The target is large ribosomal subunit protein uL22 from Planctomycetota.

Target sequence: MQFVARHRRAPISARKARLVVDLIRGKHVNDALQILRSTSKRASYFVDRVLRSAMANADQSLEADMDNLKVAEAWVDEGPTQRKWKPRPRGRAVTIRSHTCHINLVLDDGQ

Starting nanobody, numbered sequentially along the chain: QVQLVESGGGLVQAGGSLRLSCAASGFTVSEGSAHWYRQAPGKEREWVAAITAREGSTHYADSVKGRFTISRDNAKNTVYLQMNSLKPEDTAVYYCNVNLERGHGKSDEYWGQGTQVTVSS

This is the structural model for those sequences.
């Protein structure tokens, strides 16, 4: 059985998210959680949230083999880039580009 | 056929060093992410370290940071784990693991047979 979760428009660049997602692709979920916990990157917070959401979907089915749950598919799509104004001391504002991405995970229990 | 063979394990005194090797055949090791895992008697297998495909970024479990170094020699098609300042709790069978990307967010996973590391007090 497969269980899907995604986080649309996560406030991190696709490049940064892919570095973390690539570490967990193909991993048992318990190993993936350990890897994410040991990785002190901002992207790991968002990937961890998506992973736990997919695990909760699997658990809620009541039929999933939670002991054999693996990250079968994992990828990141580019999301919209946002322009934001940030005020500075002395009254001047600057424009910054804020990248977003879509984080996608598919878990599979081998059934 | 893809094959991973670990070597370099053995008996070492606490505070000592060992270097594990994972020789890959049947594929180019830099095209996959490589990992080291370990399993101590009576415990679940735990992740130790990783090196990413191509760029070679390194990542470590908190229990080994600053003591272990993962590396890759592309000419020898081999991944290494340099283990320094070894402690008795590092005693385990160490496994090499490689994930080769297949596209579309998928990968194939391969495991070696493991090499024993024993750290005496």
């Amino acid at each position: 059985m497969q269980f899907v979760a995604r986080h649309r428009r996560a406030p991190i660049s696709a490049r940064k998210a892919r570095l973390v997602v690539d570490l967990i692709r193909g991993k048992h979920v318990n190993d993936a959680l350990q890897i994410l916990r040991s990785t002190s990157k901002r992207a790991s917070y968002f990937v961890d949230r998506v992973l736990r959401s997919a695990m909760a979907n699997a658990d809620q089915s009541l039929e999933a083999d939670m002991d054999n749950l693996k990250v079968a598919e994992a990828w990141v799509d580019e999301g919209p880039t946002q322009r934001k104004w940030k005020p500075r001391p002395r009254g001047r504002a600057v424009t910054i580009r804020s990248h977003t991405c879509h984080i996608n995970l598919v878990l599979d229990d081998g059934q | 056929q893809v094959q991973l063979v670990e070597s370099g394990g053995g008996l070492v005194q606490a505070g000592g060093s060992l270097r594990l090797s994972c020789a890959a055949s049947g594929f180019t090791v830099s095209e996959g992410s490589a990992h080291w895992y370990r399993q101590a008697p009576g415990k679940e297998r735990e992740w130790v370290a990783a090196i990413t495909a191509r760029e070679g970024s390194t990542h470590y479990a908190d229990s080994v940071k600053g003591r272990f170094t993962i590396s890759r020699d592309n000419a020898k098609n081999t991944v290494y784990l340099q283990m320094n300042s070894l402690k008795p709790e590092d005693t385990a069978v160490y496994y090499c693991n490689v994930n080769l990307e297949r596209g579309h967010g998928k990968s194939d996973e391969y495991w070696g047979q493991g090499t024993q590391v024993t750290v005496s007090s």

All structures and binding outcomes here are predictions from modeled complexes, not measurements.

## Round 1: H59Y

The H59Y edit left predicted affinity about the same, so the starting design remained the baseline. In CDR2, His59 had rested against target Leu23. Tyrosine kept that contact and reached target Thr39 and Lys41, while binder Glu55 gained a salt bridge to target Arg15. The extra contacts brought no clear benefit.

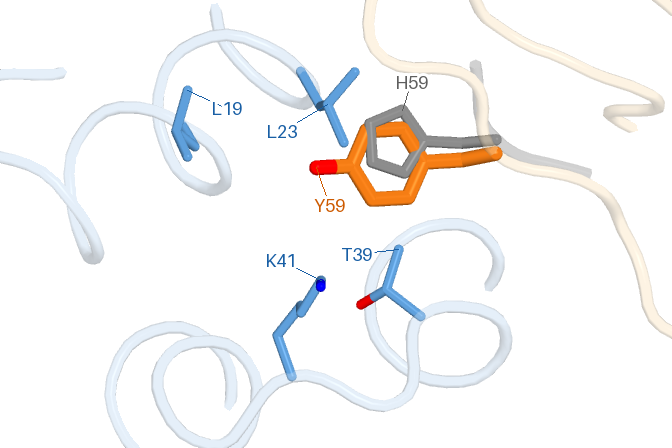
H59Y near target Leu19, Leu23, Thr39 and Lys41, with the old side chain gray, the new one orange and target residues blue. Each close-up shows one of several predicted models, with close polar atoms joined by dashes; the text follows the consensus of the predictions, so the two can differ.

## Round 2: N97K and S107I

For N97K with S107I, predicted binding was far weaker, and the pair was dropped. In CDR3, Asn97 had hydrogen-bonded to target Lys27, and Ser107 had lain against target Arg25. The variant could not be placed reliably. A lysine facing another lysine may be repelled, though either edit could have been responsible.

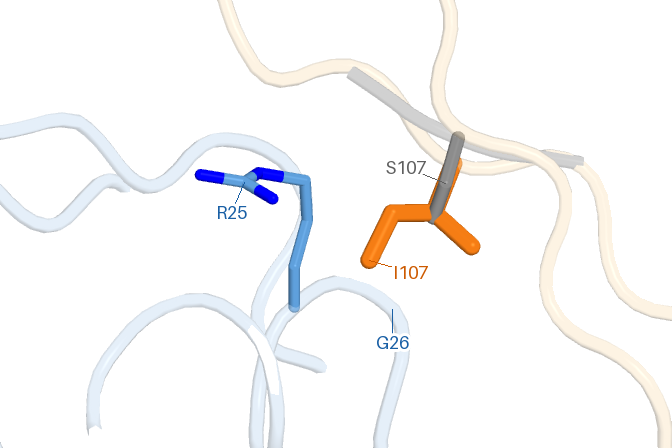
S107I overlaid on the earlier pose, near target Arg25 and Gly26.

## Round 3: K106G and E109D

Compared with the baseline, the binder carrying K106G and E109D showed little change in predicted affinity and was not kept. Glycine gave up Lys106's contact with target Glu73. Asp109 traded a salt bridge with target Lys70 for one with Lys27, close to the like-charged Asp31.

The pose also shifted. Binder Gly105 lost its backbone hydrogen bonds, while binder Arg45, His59 and Asp62 gained contacts with the target's helices, perhaps compensating.

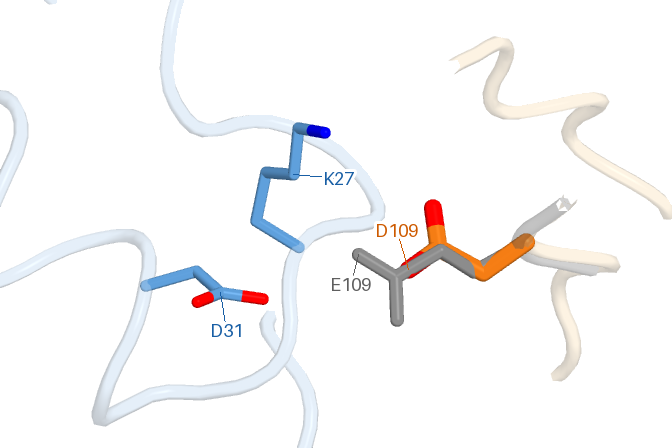
E109D near target Lys27 and Asp31, with the old binder overlaid on the new pose.

## Round 4: E101D

The E101D edit seemed to do little for predicted binding, and the baseline stood. Glu101 in CDR3 had formed a salt bridge with target Arg25 while sitting near the negative Asp22. The shorter aspartate only grazed Arg25 but escaped that repulsion, plausibly an even trade. Binder Tyr37 also gained a hydrogen bond to target Asp31.

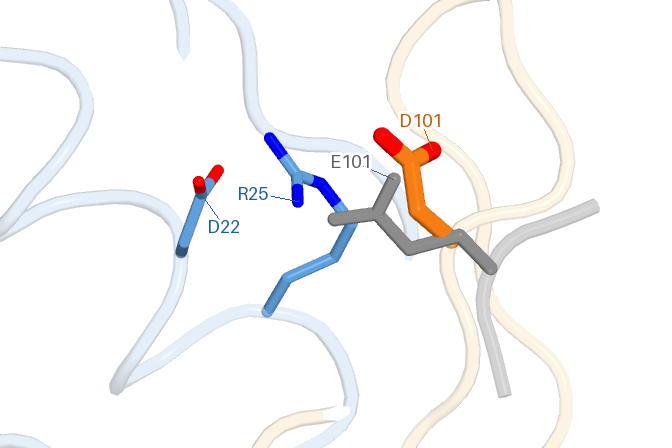
E101D near target Asp22 and Arg25.

## Round 5: H35I

Introduced into the baseline, H35I produced a loss in predicted binding and was discarded. Both histidine and isoleucine at this CDR1 position lay against target Lys27, so the contacts did not explain the drop. A flat, polar ring may suit the lysine's surroundings better than a branched hydrocarbon.

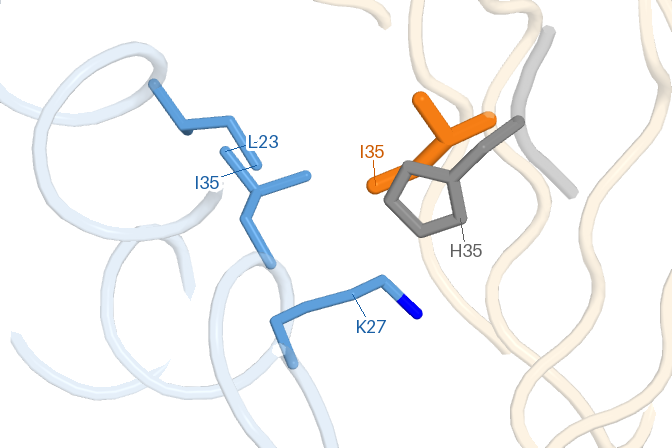
H35I near target Leu23, Lys27 and Ile35.

## Round 6: N97R

The N97R edit severely compromised predicted affinity and was dropped. Asn97's hydrogen bond to target Lys27 gave way to a model with no dependable binding arrangement. Together with round 2, this suggested that a long, positive side chain fits poorly beside Lys27.

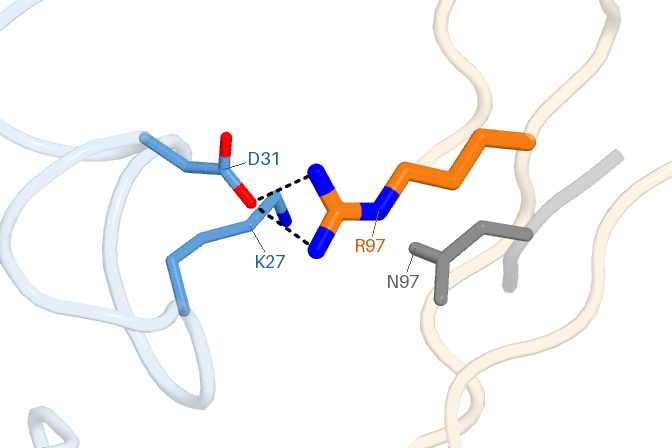
N97R near target Lys27 and Asp31.

## Round 7: H35Q and S107W

For H35Q with S107W, computed binding was much lower, so neither was kept. Binder His35 and Ser107 had touched target Lys27 and Arg25, respectively, but the variant's position was uncertain. Tryptophan may have crowded a space that suited serine, although the glutamine could also have contributed.

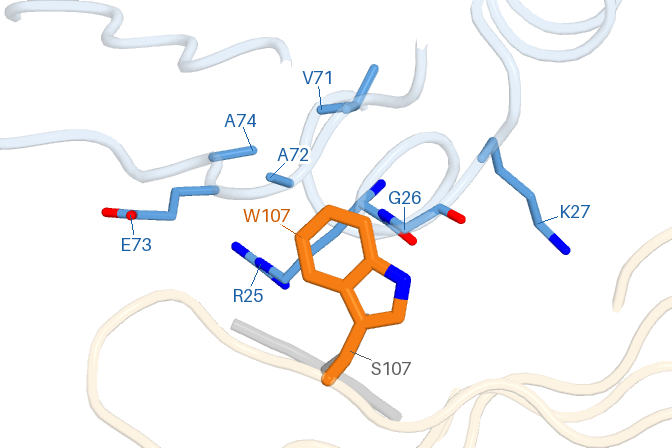
S107W overlaid on the earlier pose, near target Arg25 to Lys27 and Val71 to Ala74.

## Round 8: G105R

Relative to the baseline, the binder carrying G105R showed a gain in predicted affinity and became the new baseline. Gly105 in CDR3 had made backbone hydrogen bonds to target Arg25 and Ala74. Arginine preserved both and added a side chain against target Trp75. Its flat, charged tip suits aromatic rings, which may explain the gain.

Binder His104 and Ser107 also gained hydrogen bonds to target Arg25, and binder His35 met target Leu23.

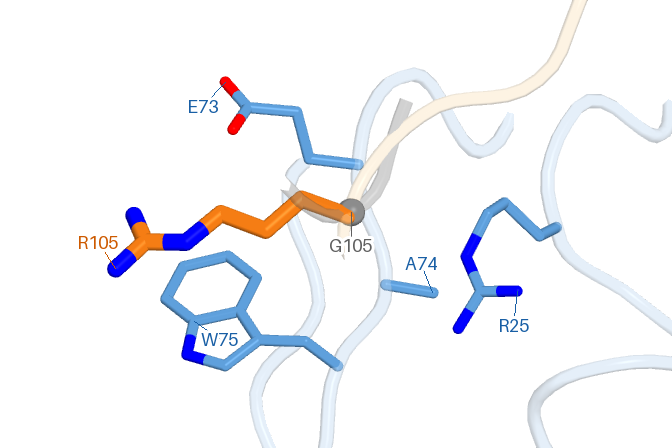
G105R near target Arg25, Glu73, Ala74 and Trp75.

## Round 9: K106W

The K106W edit appeared to hurt predicted binding badly and was set aside. Lys106 had lain along target Glu73, whereas the tryptophan variant found no convincing placement. Since glycine had been tolerated in round 3, albeit with a second edit, the ring's bulk was a likelier problem than the lost charge alone.

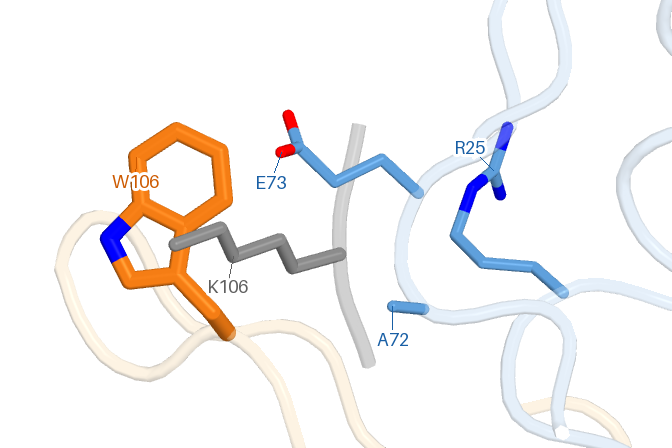
K106W overlaid on the earlier pose, near target Arg25, Ala72 and Glu73.

## Round 10: L100I and K106R

Added to the baseline, L100I and K106R produced a gain in predicted binding, and both were carried forward. Neither leucine nor isoleucine at binder position 100 touched the target consistently. Arg106 kept lysine's contact with target Glu73 and added a salt bridge, while binder Arg105 also settled against Glu73. The new charge pairing was a plausible cause, but an indirect effect of Ile100 could not be excluded.

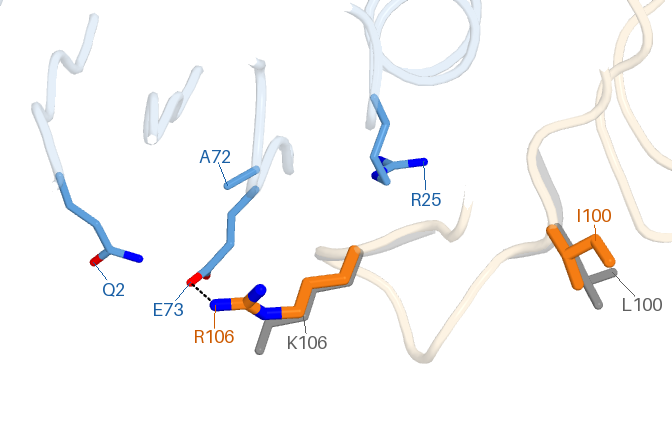
K106R and L100I, with target Gln2, Arg25, Ala72 and Glu73.

## Round 11: E101L

The E101L edit weakened predicted affinity and was not retained. Leucine lost the salt bridge to target Arg25 and merely brushed it. Binder Arg45 and Arg105 also lost contacts with target Gln34 and Glu73, respectively. Aspartate had given up the same bridge without penalty, so a negative or polar group here may matter more than the bridge itself.

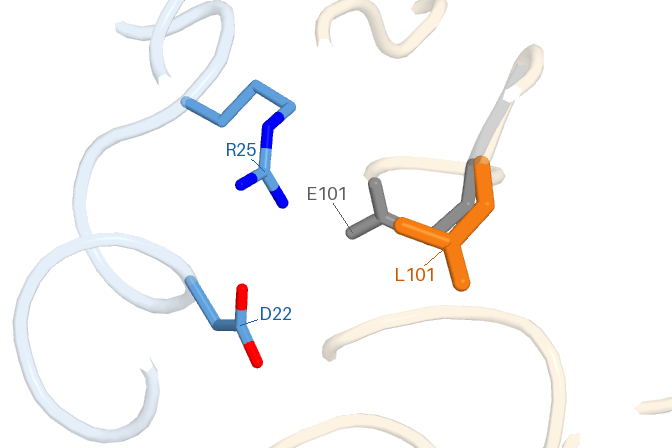
E101L near target Asp22 and Arg25.

## Round 12: N99Q and R106W

For N99Q with R106W, modeled binding was far lower, and the baseline was unchanged. Binder Asn99 had hydrogen-bonded to target Lys27 and the backbone of Arg25, and binder Arg106 had paired with target Glu73. No trustworthy pose emerged. Tryptophan at 106 had already been damaging alone, so this revealed little about glutamine at 99.

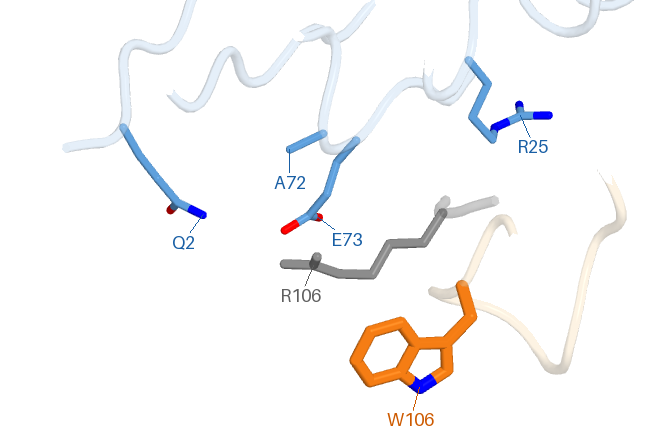
R106W overlaid on the earlier pose, near target Gln2, Arg25, Ala72 and Glu73.

## Round 13: A50P

Against the baseline, the binder carrying A50P showed essentially unchanged predicted affinity and was not adopted. Ala50 in CDR2 had only skimmed target Leu23. Proline made fuller nonpolar contact, but binder His59 lost its hold on the same leucine, so one contact apparently replaced another.

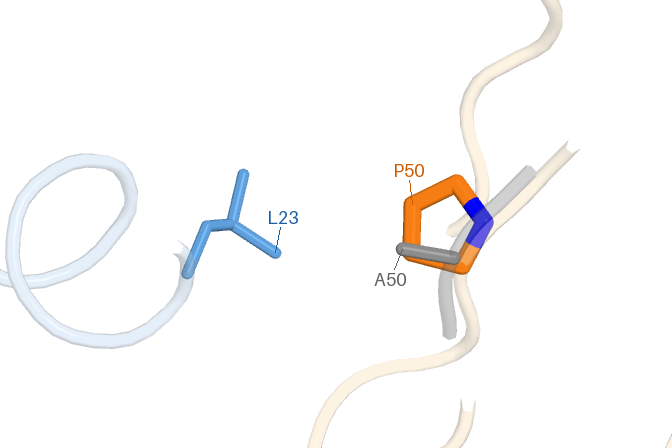
A50P near target Leu23.

## Round 14: R102V

The R102V edit seemed to hurt predicted binding and was dropped. Neither residue at this CDR3 position made a lasting contact with the target. Elsewhere, binder Arg45 and His104 lost backbone hydrogen bonds with target Gln34 and Arg25, respectively. Valine may have altered the loop's shape, but no direct contact explained the loss.

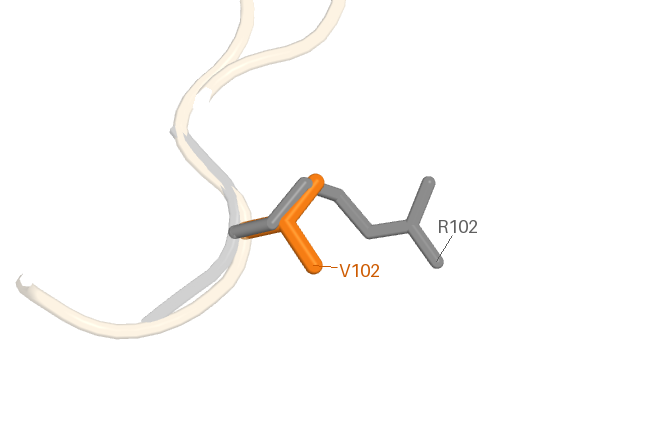
R102V, with no target residue close enough to be drawn.

## Round 15: H104R and R105Y

Placed in the baseline, H104R and R105Y produced a large loss in predicted binding and were discarded. His104 had touched target Trp75 and made a backbone hydrogen bond to Arg25, and arginine kept neither. Tyr105 still lay against target Glu73 and Trp75 but lacked the backbone bonds to Arg25 and Ala74. Losing these anchors probably mattered, though the two edits could not be separated.

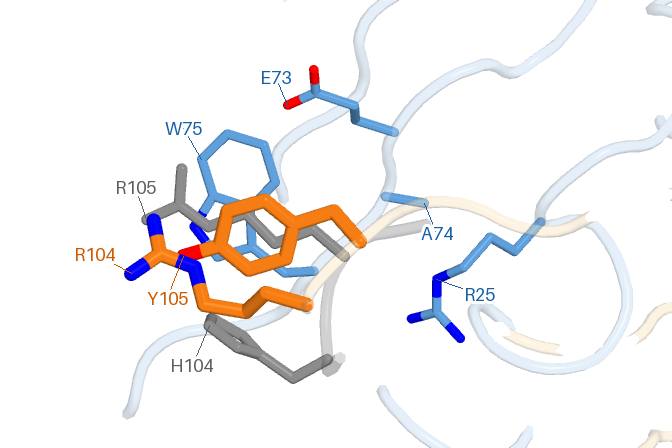
R105Y and H104R near target Arg25, Glu73, Ala74 and Trp75.

## Round 16: N99D and H104R

Together, N99D and H104R sharply reduced predicted affinity and were not kept. Asp99 gained a salt bridge to target Lys27 but lost asparagine's hydrogen bonds, including one to the Arg25 backbone. Aspartate lacks the amide group that can donate such a bond. Arg104 only grazed the target, and binder Ser107 lost its own bond to Arg25. H104R had now featured in two large losses, making it a suspect, although it was never tested alone.

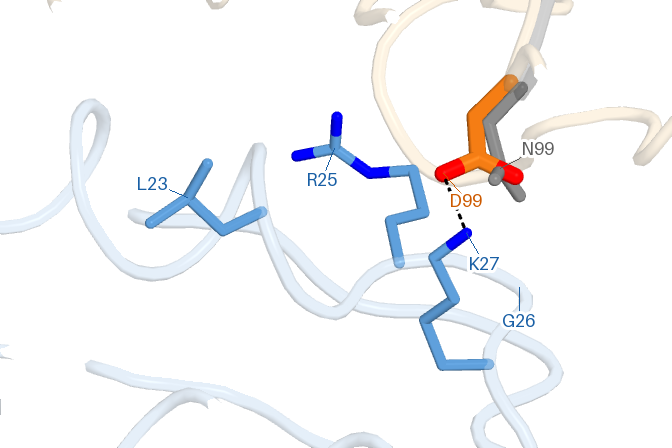
N99D near target Leu23, Arg25, Gly26 and Lys27.

## Round 17: R106N

For R106N, predicted binding was lower, and arginine stayed. The shorter, neutral asparagine lost all steady contact with the target, including the salt bridge to Glu73. Binder Tyr37 and Ser107 lost contacts too, while binder His59 gained one with target Lys41. This supported the idea that arginine adds something here, even though glycine had earlier replaced lysine, alongside E109D, at little cost.

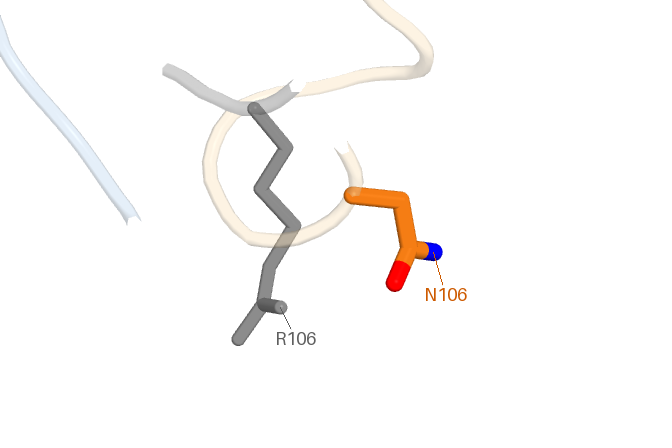
R106N with the old binder overlaid on the new pose and no target residue close enough to be drawn.

## The final design

The best design came from round 10 and carried L100I, G105R and K106R. Its predicted binding was far better than that of the starting nanobody, and its interface was modeled with confidence.

Final sequence: QVQLVESGGGLVQAGGSLRLSCAASGFTVSEGSAHWYRQAPGKEREWVAAITAREGSTHYADSVKGRFTISRDNAKNTVYLQMNSLKPEDTAVYYCNVNIERGHRRSDEYWGQGTQVTVSS

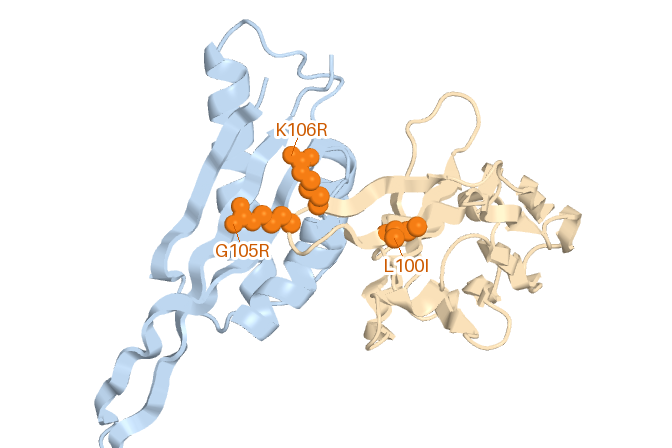
The final complex, with the target pale blue, the binder pale orange and side chains that differ from the start as orange spheres.

## What this target wants

The predictions favor a polar grip on the target loop from Arg25 to Lys27. Binder Tyr37, Asn97 and Asn99 hydrogen-bonded to Lys27, with His35 alongside and Glu109 forming a salt bridge. Binder Glu101 paired with Arg25, though aspartate served about as well, and Asn99, His104, Arg105 and Ser107 supplied hydrogen bonds to that residue.

Along the neighboring target strand, the models favor arginines at binder positions 105 and 106, the first against Trp75 and the second paired with Glu73, with the backbone bond from 105 to target Ala74 intact. Binder Arg45, Trp47 and His59 covered the target's helices, where edits that added contact at 50 or 59 brought no predicted gain.

The predictions argue against long positive side chains at binder position 97, tryptophan or asparagine at 106, and the hydrophobic replacements tried at 35, 101 and 102. Larger residues at 107 and changes at 99 or 104 also look risky, though these were only tried in pairs.